# Nanobody variants against a HEPN domain-containing protein

The surface covered by the nanobody was a patch of helices and adjoining loops on a MAE-28990/MAE-18760-like HEPN domain-containing protein from Alphaproteobacteria. It combined hydrophobic side chains, acidic groups and exposed backbone. All structures and binding effects described here came from computation rather than experiment.

Target sequence: MRHDRIPDDLKRLAFEFFYWFSRFEFALKEARYLKSTEEGAKAEVSWDLFIEMNRDGYHLTPAGQALIDAKPQRQIVGDGELAFRDVGFNAGATDLERVVRLANTVRNNLFHGGKHGSDYWDEPNRMRDLLTTAIKAIDDLAAQAGLQGDYERYY

Starting nanobody: EVQLVESGGGVVQPGGSLRLSCAASGFTSGIRVMYWYRQAAGIERELIASIANNGYINYVDSVKGRFTISRDNSENTMYLQMNSLRAEDTGLYYCAALQLNRLLPAPAKYWGQGTLVTVSS

In silico complex, binder last:
């Protein structure tokens, strides 16, 4: 779907989602949830390290449950074209792992725009609910991990 | 150096109460989350309660309504009020803390030595 065909409220929600996702990544980097801490290395978030260090204390919230129930699909390489599949989890996956992976899936799907560029935006009510839910789930992650100070700090 | 020191454990009858304390020292940039874990004989250590620096609290179902976690950020001290104690609450109770320290190469979780709680007739 061309940018000029996306409803204004979805554009605002997409911006809010990217903004708060970026704020969460900033807070994670400040707390050293990094793939590498070697001087000169790219400062990349380690989602695995965040999950490992915080899964014991995580309590699944209504927003987290709603994100799991929404089952956002990941984009994959299909036969001759791009496709979507459910995000798979091992039987032992914790609630924190599920919420983190699905929030990342929502973020990645927004970068790619859908199967053929427009399919992702064809369900505006679903997208509205998904973005609203994901923002709340990220807020909950930051709060429960003690990251709220850096997450909410204004520039 | 970073230290967590638990106190308040003891022997108590079923239905009784105990208050555990965890005093944290050496945390120069603060503590993001503090935890109480419990370990019964022959069982893996299990989380029972946690409290984040913003006051977000979590309990496992088996202690909800009976245990109350609280935190005094000015003293870096955490408490666990345990009421209506049962025999299955017997175990070694550990304090743990997730440090907020921008000078460390990675996030770190620190553990206390534990305090023993025995619930018996």
């Amino acid at each position: 779907m061309r940018h000029d065909r996306i409803p204004d409220d979805l554009k605002r929600l997409a911006f809010e989602f990217f903004y708060w996702f970026s704020r969460f990544e900033f807070a994670l980097k400040e707390a050293r949830y990094l793939k590498s801490t070697e001087e000169g290395a790219k400062a990349e978030v380690s989602w695995d390290l965040f999950i490992e260090m915080n899964r014991d204390g995580y309590h699944l919230t209504p927003a987290g449950q709603a994100l799991i129930d929404a089952k956002p699909q990941r984009q994959i390489v299909g036969d001759g074209e791009l496709a979507f599949r459910d995000v798979g989890f091992n039987a032992g996956a914790t609630d924190l792992e599920r919420v983190v992976r699905l929030a990342n899936t929502v973020r990645n799907n927004l970068f790619h725009g859908g199967k053929h560029g427009s399919d992702y935006w064809d369900e505006p009510n679903r997208m509205r609910d998904l973005l609203t839910t994901a923002i709340k789930a990220i807020d909950d992650l930051a709060a429960q991990a003690g990251l709220q100070g850096d997450y909410e700090r204004y520039y | 150096e970073v230290q967590l020191v638990e106190s308040g454990g003891g022997v108590v009858q079923p239905g009784g109460s105990l208050r555990l304390s965890c005093a944290a020292s050496g945390f120069t940039s603060g503590i993001r989350v503090m935890y109480w874990y419990r370990q019964a004989a022959g069982i893996e250590r299990e989380l029972i309660a946690s409290i984040a620096n913003n006051g977000y609290i979590n309990y496992v179902d088996s202690v909800k309504g009976r245990f109350t976690i609280s935190r005094d950020n000015s003293e870096n001290t955490m408490y666990l009020q345990m009421n209506s104690l049962r025999a299955e609450d017997t175990g070694l109770y550990y304090c743990a803390a997730l440090q907020l320290n921008r000078l460390l190469p990675a996030p770190a979780k620190y553990w206390g030595q534990g305090t023993l709680v025995t619930v018996s007739s």

Residues were numbered sequentially along each chain, without an antibody numbering scheme. Initially, CDR1 lay against target Ala145 and Gly146, while CDR2 formed hydrogen bonds around target Gln144 and His59. CDR3 reached the region of target Glu30 to Tyr33, and framework Tyr37 bonded to target Asp56. Each variant was built on and compared with the baseline, the best design up to that point.

## Ala108Gln

Ala108Gln in CDR3 ranked about level with the baseline and was not kept. Like alanine, glutamine only grazed target Met53, so its amide found no evident partner. A new hydrogen bond from binder Arg32 to the target Gly146 backbone brought no clear advantage.

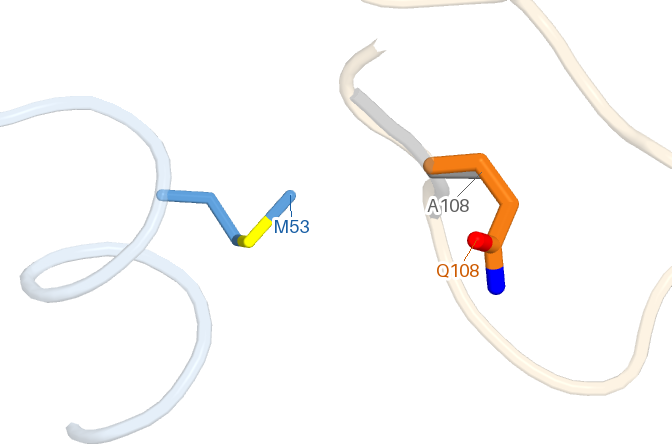
Ala108Gln beside target Met53, with the old side chain in gray, the new one in orange and the target in blue. Here and below, any dashes link polar atoms that lie close in one sampled model; the description keeps to bonds found in a majority of the models.

## Tyr56Val

Tyr56Val in CDR2 was predicted to diminish binding greatly. Tyrosine had both rested against target Gln144 and hydrogen-bonded to it. The variant could not be placed reliably, but valine presumably lacked the reach and hydroxyl group to do the same.

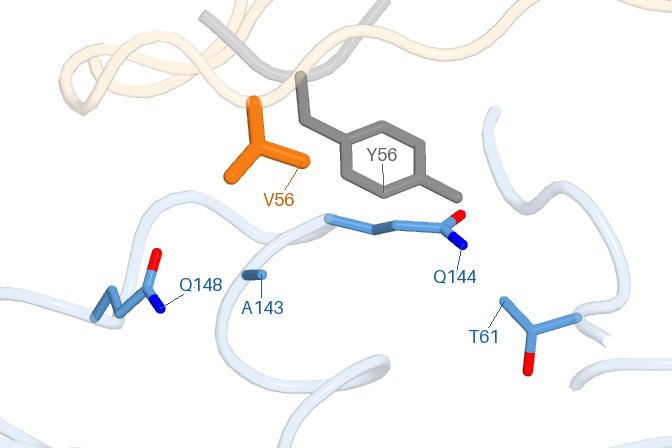
Tyr56Val with target Thr61, Ala143, Gln144 and Gln148.

## Asn58His

Asn58His in CDR2 left the ranking essentially unchanged, and the baseline stood. Histidine preserved the packing and hydrogen bond with target His59 but lost the bond to the target Gly57 backbone. Elsewhere, gains and losses may have cancelled: binder Tyr56 engaged target His59, for example, while binder Tyr37 lost its bond to target Asp56.

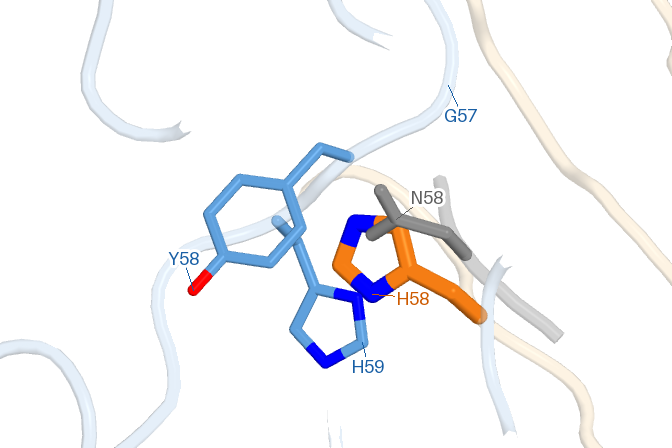
Asn58His with target Gly57, Tyr58 and His59.

## Gly30Ala

Gly30Ala in CDR1 ranked better and became the baseline. Neither residue held a steady contact with the target. Binder Leu100 settled against target Arg32, while binder Arg102 lost its salt bridge to target Glu30 and its backbone hydrogen bond with target Arg32. These shifts did not explain the gain, although alanine may have steadied the loop by restricting its backbone.

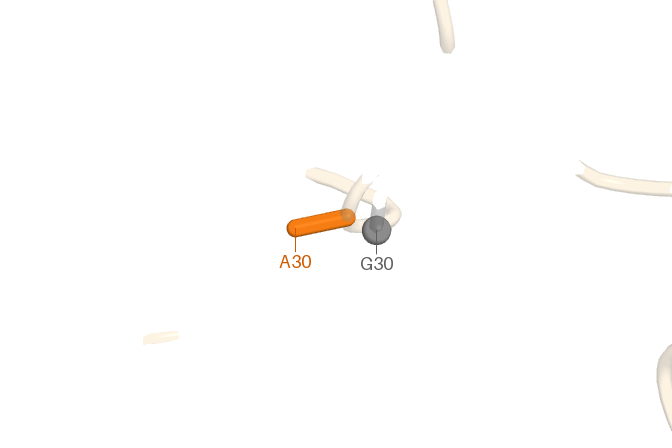
Gly30Ala, with no target residue near enough to draw.

## Leu98Phe

With Leu98Phe in CDR3, the nanobody ranked far lower. Leucine had made a hydrophobic contact with target Met53, and the variant yielded no dependable model of the complex. The larger, rigid ring probably did not fit the space that leucine had occupied.

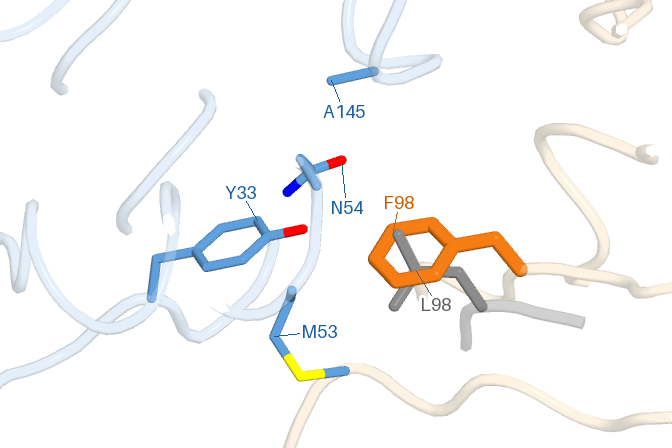
Leu98Phe among target Tyr33, Met53, Asn54 and Ala145.

## Ala106Asp

Ala106Asp, also in CDR3, ranked far worse. Alanine had only brushed target Arg32, and the variant's binding arrangement was uncertain. Although aspartate might have been expected to pair with that arginine, the cost of partly burying a charge or disturbing the loop may have dominated.

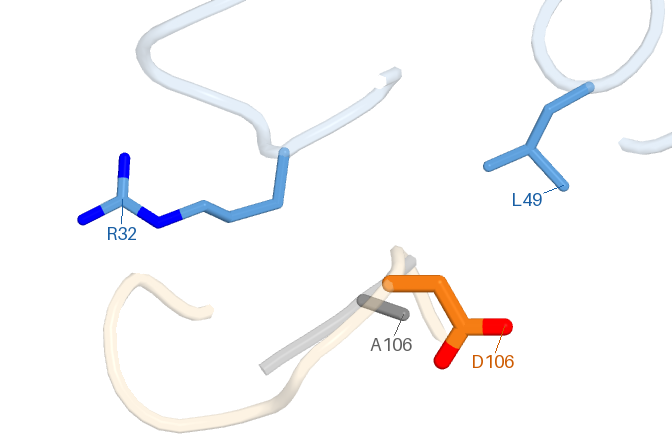
Ala106Asp with target Arg32 and Leu49.

## Pro107Met

Pro107Met was predicted to diminish binding sharply. This CDR3 proline had nestled against target Arg32, Tyr33, Leu49 and Met53, whereas methionine lay against target Ala31 and Tyr33. The flexible chain seemed a poor substitute for a compact ring that could both fill this largely hydrophobic site and stiffen the loop.

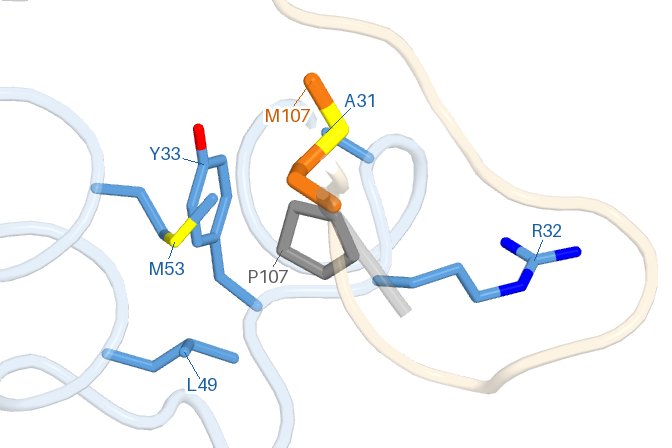
Pro107Met with target Ala31, Arg32, Tyr33, Leu49 and Met53.

## Ser50Gly

Ser50Gly in CDR2 ranked much lower. Serine had made only marginal contact with target Gly57, and glycine made no lasting contact. Binder Tyr35 and Leu47 closed onto target Gly57, binder Tyr37 switched its hydrogen bond to the backbone of target Asp56, and binder Asn53 lost its bond to target Gly146. Serine may therefore have helped to position its neighbours.

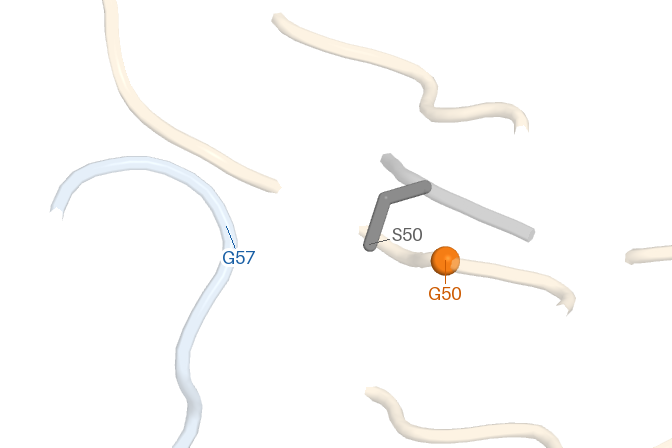
Ser50Gly beside target Gly57.

## Arg32Ile

The CDR1 edit Arg32Ile ranked far worse. Binder Arg32 had leaned on target Ala31 in the baseline, and no trustworthy placement emerged for the variant. A shorter, branched, nonpolar residue plausibly suited this site poorly, given the acidic groups and exposed backbone nearby.

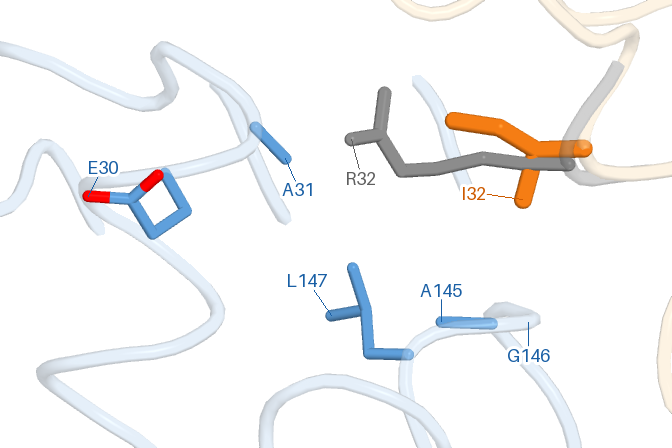
Arg32Ile with target Glu30, Ala31, Ala145, Gly146 and Leu147.

## Pro107Ile

Pro107Ile ranked lower, though less severely than Pro107Met. Isoleucine retained the contacts with target Arg32, Tyr33 and Leu49 but lost target Met53, and a new salt bridge between binder Arg32 and target Asp150 did not compensate. Preserving more of proline's footprint may explain why it fared better than methionine.

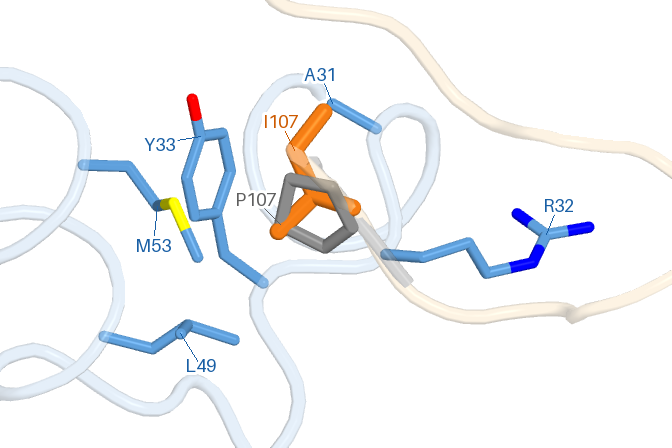
Pro107Ile with target Ala31, Arg32, Tyr33, Leu49 and Met53.

## Ala52Asn

Ala52Asn in CDR2 was predicted to diminish binding substantially. Alanine had sat lightly against target Ala143, Gln144 and Gly146. Asparagine bonded to the backbone of target Ala143 and pressed on Gly146, but the nanobody shifted. Binder Arg32 and Val33 lost their packing on target Ala31 and Ala145, respectively, and binder Asn53 lost its bond to target Gly146. The site apparently had little room for a larger residue.

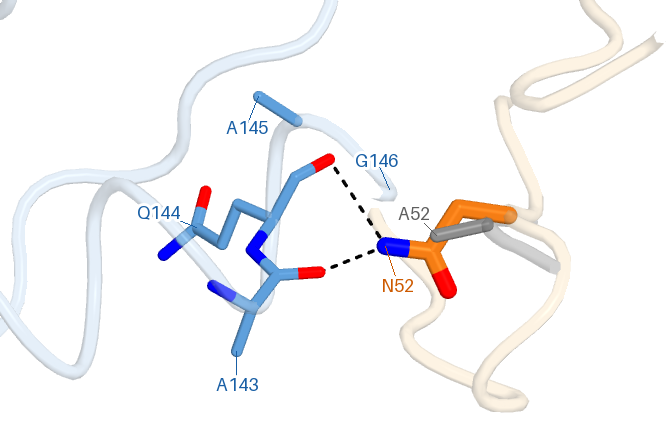
Ala52Asn against target Ala143, Gln144, Ala145 and Gly146.

## Tyr56Val on the Gly30Ala background

Tyr56Val again ranked far worse, this time with a model that could be examined. Tyrosine had covered target Ala143 and Gln144 and hydrogen-bonded to the latter, whereas valine merely skimmed target Ala143 and Gln148. Binder Asn53 also lost its bond to target Gly146, suggesting that tyrosine helped to seat CDR2.

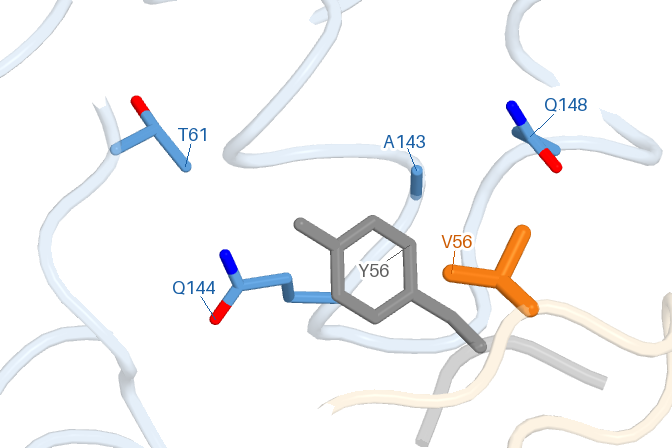
Tyr56Val beside target Thr61, Ala143, Gln144 and Gln148.

## Leu100Val

Leu100Val in CDR3 ranked much lower. The side chain's contact moved from target Arg32 to target Ala31 and Tyr33. Binder Arg32 left target Ala31 and bonded to the Gly146 backbone, while binder Arg102 regained its links to target Glu30 and Arg32. These seemingly favorable contacts did not account for the decline.

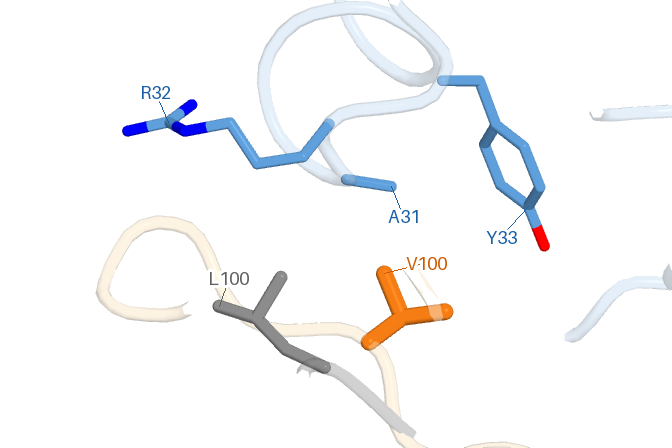
Leu100Val with target Ala31, Arg32 and Tyr33.

## Leu100Ala

Leu100Ala was predicted to boost binding and joined Gly30Ala in the baseline. Alanine rested on target Ala31 instead of target Arg32. Binder Arg32 moved off target Ala31, hydrogen-bonding to the target Gly146 backbone and forming a salt bridge with target Asp150. Binder Arg102 gained a backbone-to-backbone bond with target Glu30.

Shortening alone could not explain the result, because valine had fared badly. A small, unbranched residue may have let the loop settle where valine, which branches next to the backbone, could not.

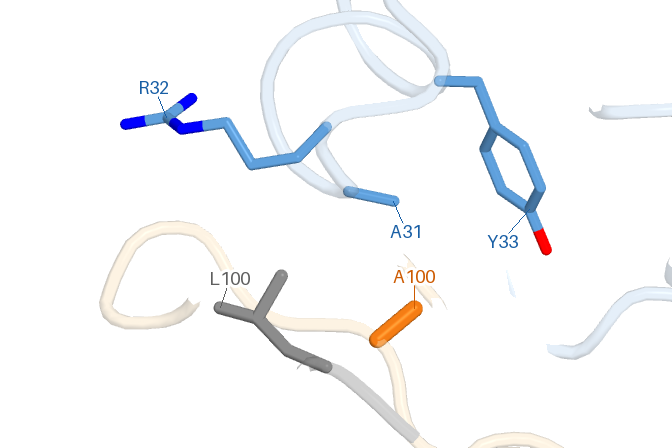
Leu100Ala with target Ala31, Arg32 and Tyr33.

## Leu98Gly

Leu98Gly ranked far worse than the new baseline. It removed the side chain that had met target Met53, and the variant had no reliable modelled position. Together with Leu98Phe, this suggested a need for hydrophobic bulk of about leucine's size and shape.

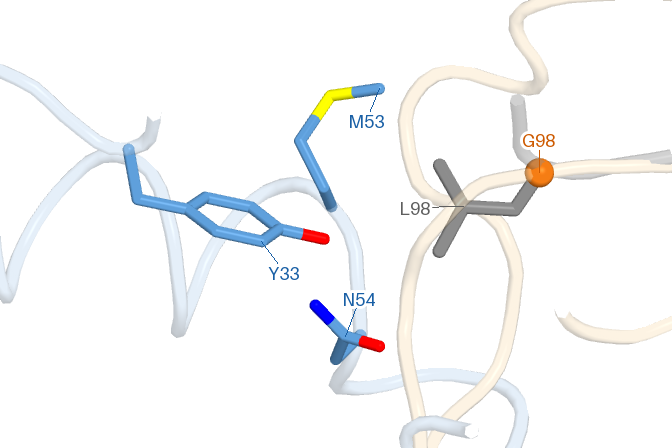
Leu98Gly laid onto the earlier design's pose, with target Tyr33, Met53 and Asn54.

## Tyr59His

Tyr59His in CDR2 ranked on a par with the baseline and was not carried forward. Tyrosine had scarcely reached target His59, and the new histidine made no persistent contact, consistent with a peripheral position.

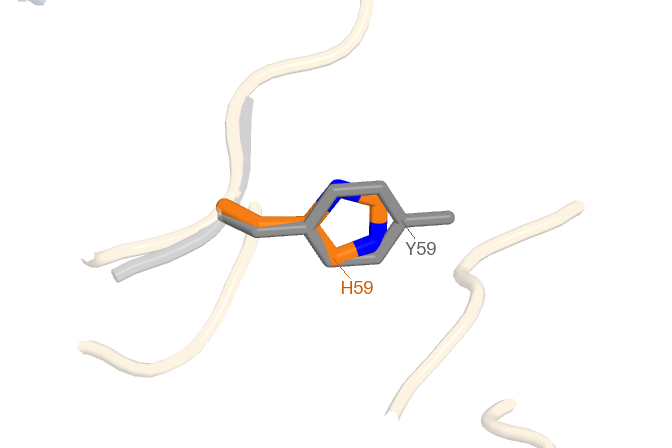
Tyr59His, with no target residue close enough to show.

## Pro105Trp

The CDR3 edit Pro105Trp ranked worse. Both residues made only glancing contact with target Arg32 and Thr37, so the contacts offered no explanation. Proline's backbone restraint may have been lost without any useful packing in return.

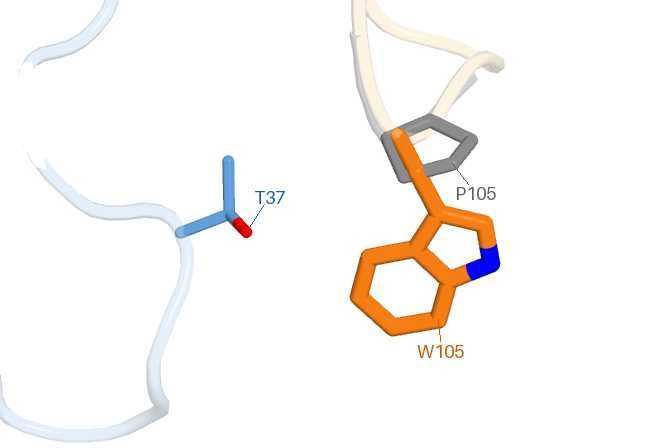
Pro105Trp near target Thr37.

## Gly30Ala/Leu100Ala and the preferences of the target

The best design overall carried Gly30Ala/Leu100Ala. It ranked far higher than the starting nanobody, and its interface was predicted with confidence.

Final nanobody: EVQLVESGGGVVQPGGSLRLSCAASGFTSAIRVMYWYRQAAGIERELIASIANNGYINYVDSVKGRFTISRDNSENTMYLQMNSLRAEDTGLYYCAALQANRLLPAPAKYWGQGTLVTVSS

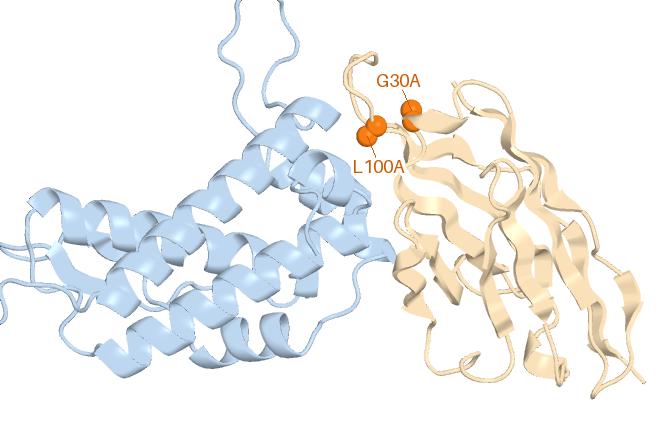
The final complex, with the target in pale blue, the nanobody in pale orange and the Gly30Ala/Leu100Ala side chains as orange spheres.

The predictions favored closely fitted hydrophobic residues in CDR3, with binder Leu98 on target Met53 and binder Pro107 against target Arg32, Tyr33, Leu49 and Met53. In CDR2 they favored tyrosine at position 56, which supplied both packing and a hydrogen bond at target Gln144, amid the hydrogen bonds of binder Asn53, Asn54 and Asn58. In CDR1, the long, basic Arg32 was preferred to isoleucine and reached target Gly146, Leu147 and Asp150. Binder Val33 on target Ala145, and binder Tyr37 and Lys109 at target Asp56, also formed part of the modelled interface, although they were never varied.

Around these contacts, the predictions favored alanine at binder positions 30, 52, 100 and 106, serine at 50 and proline at 105, and they tolerated the edits tried at 58, 59 and 108. They argued against enlarging or removing the side chain at 98, replacing either CDR3 proline, crowding position 52, or introducing glycine at 50, valine at 56 or 100, or aspartate at 106.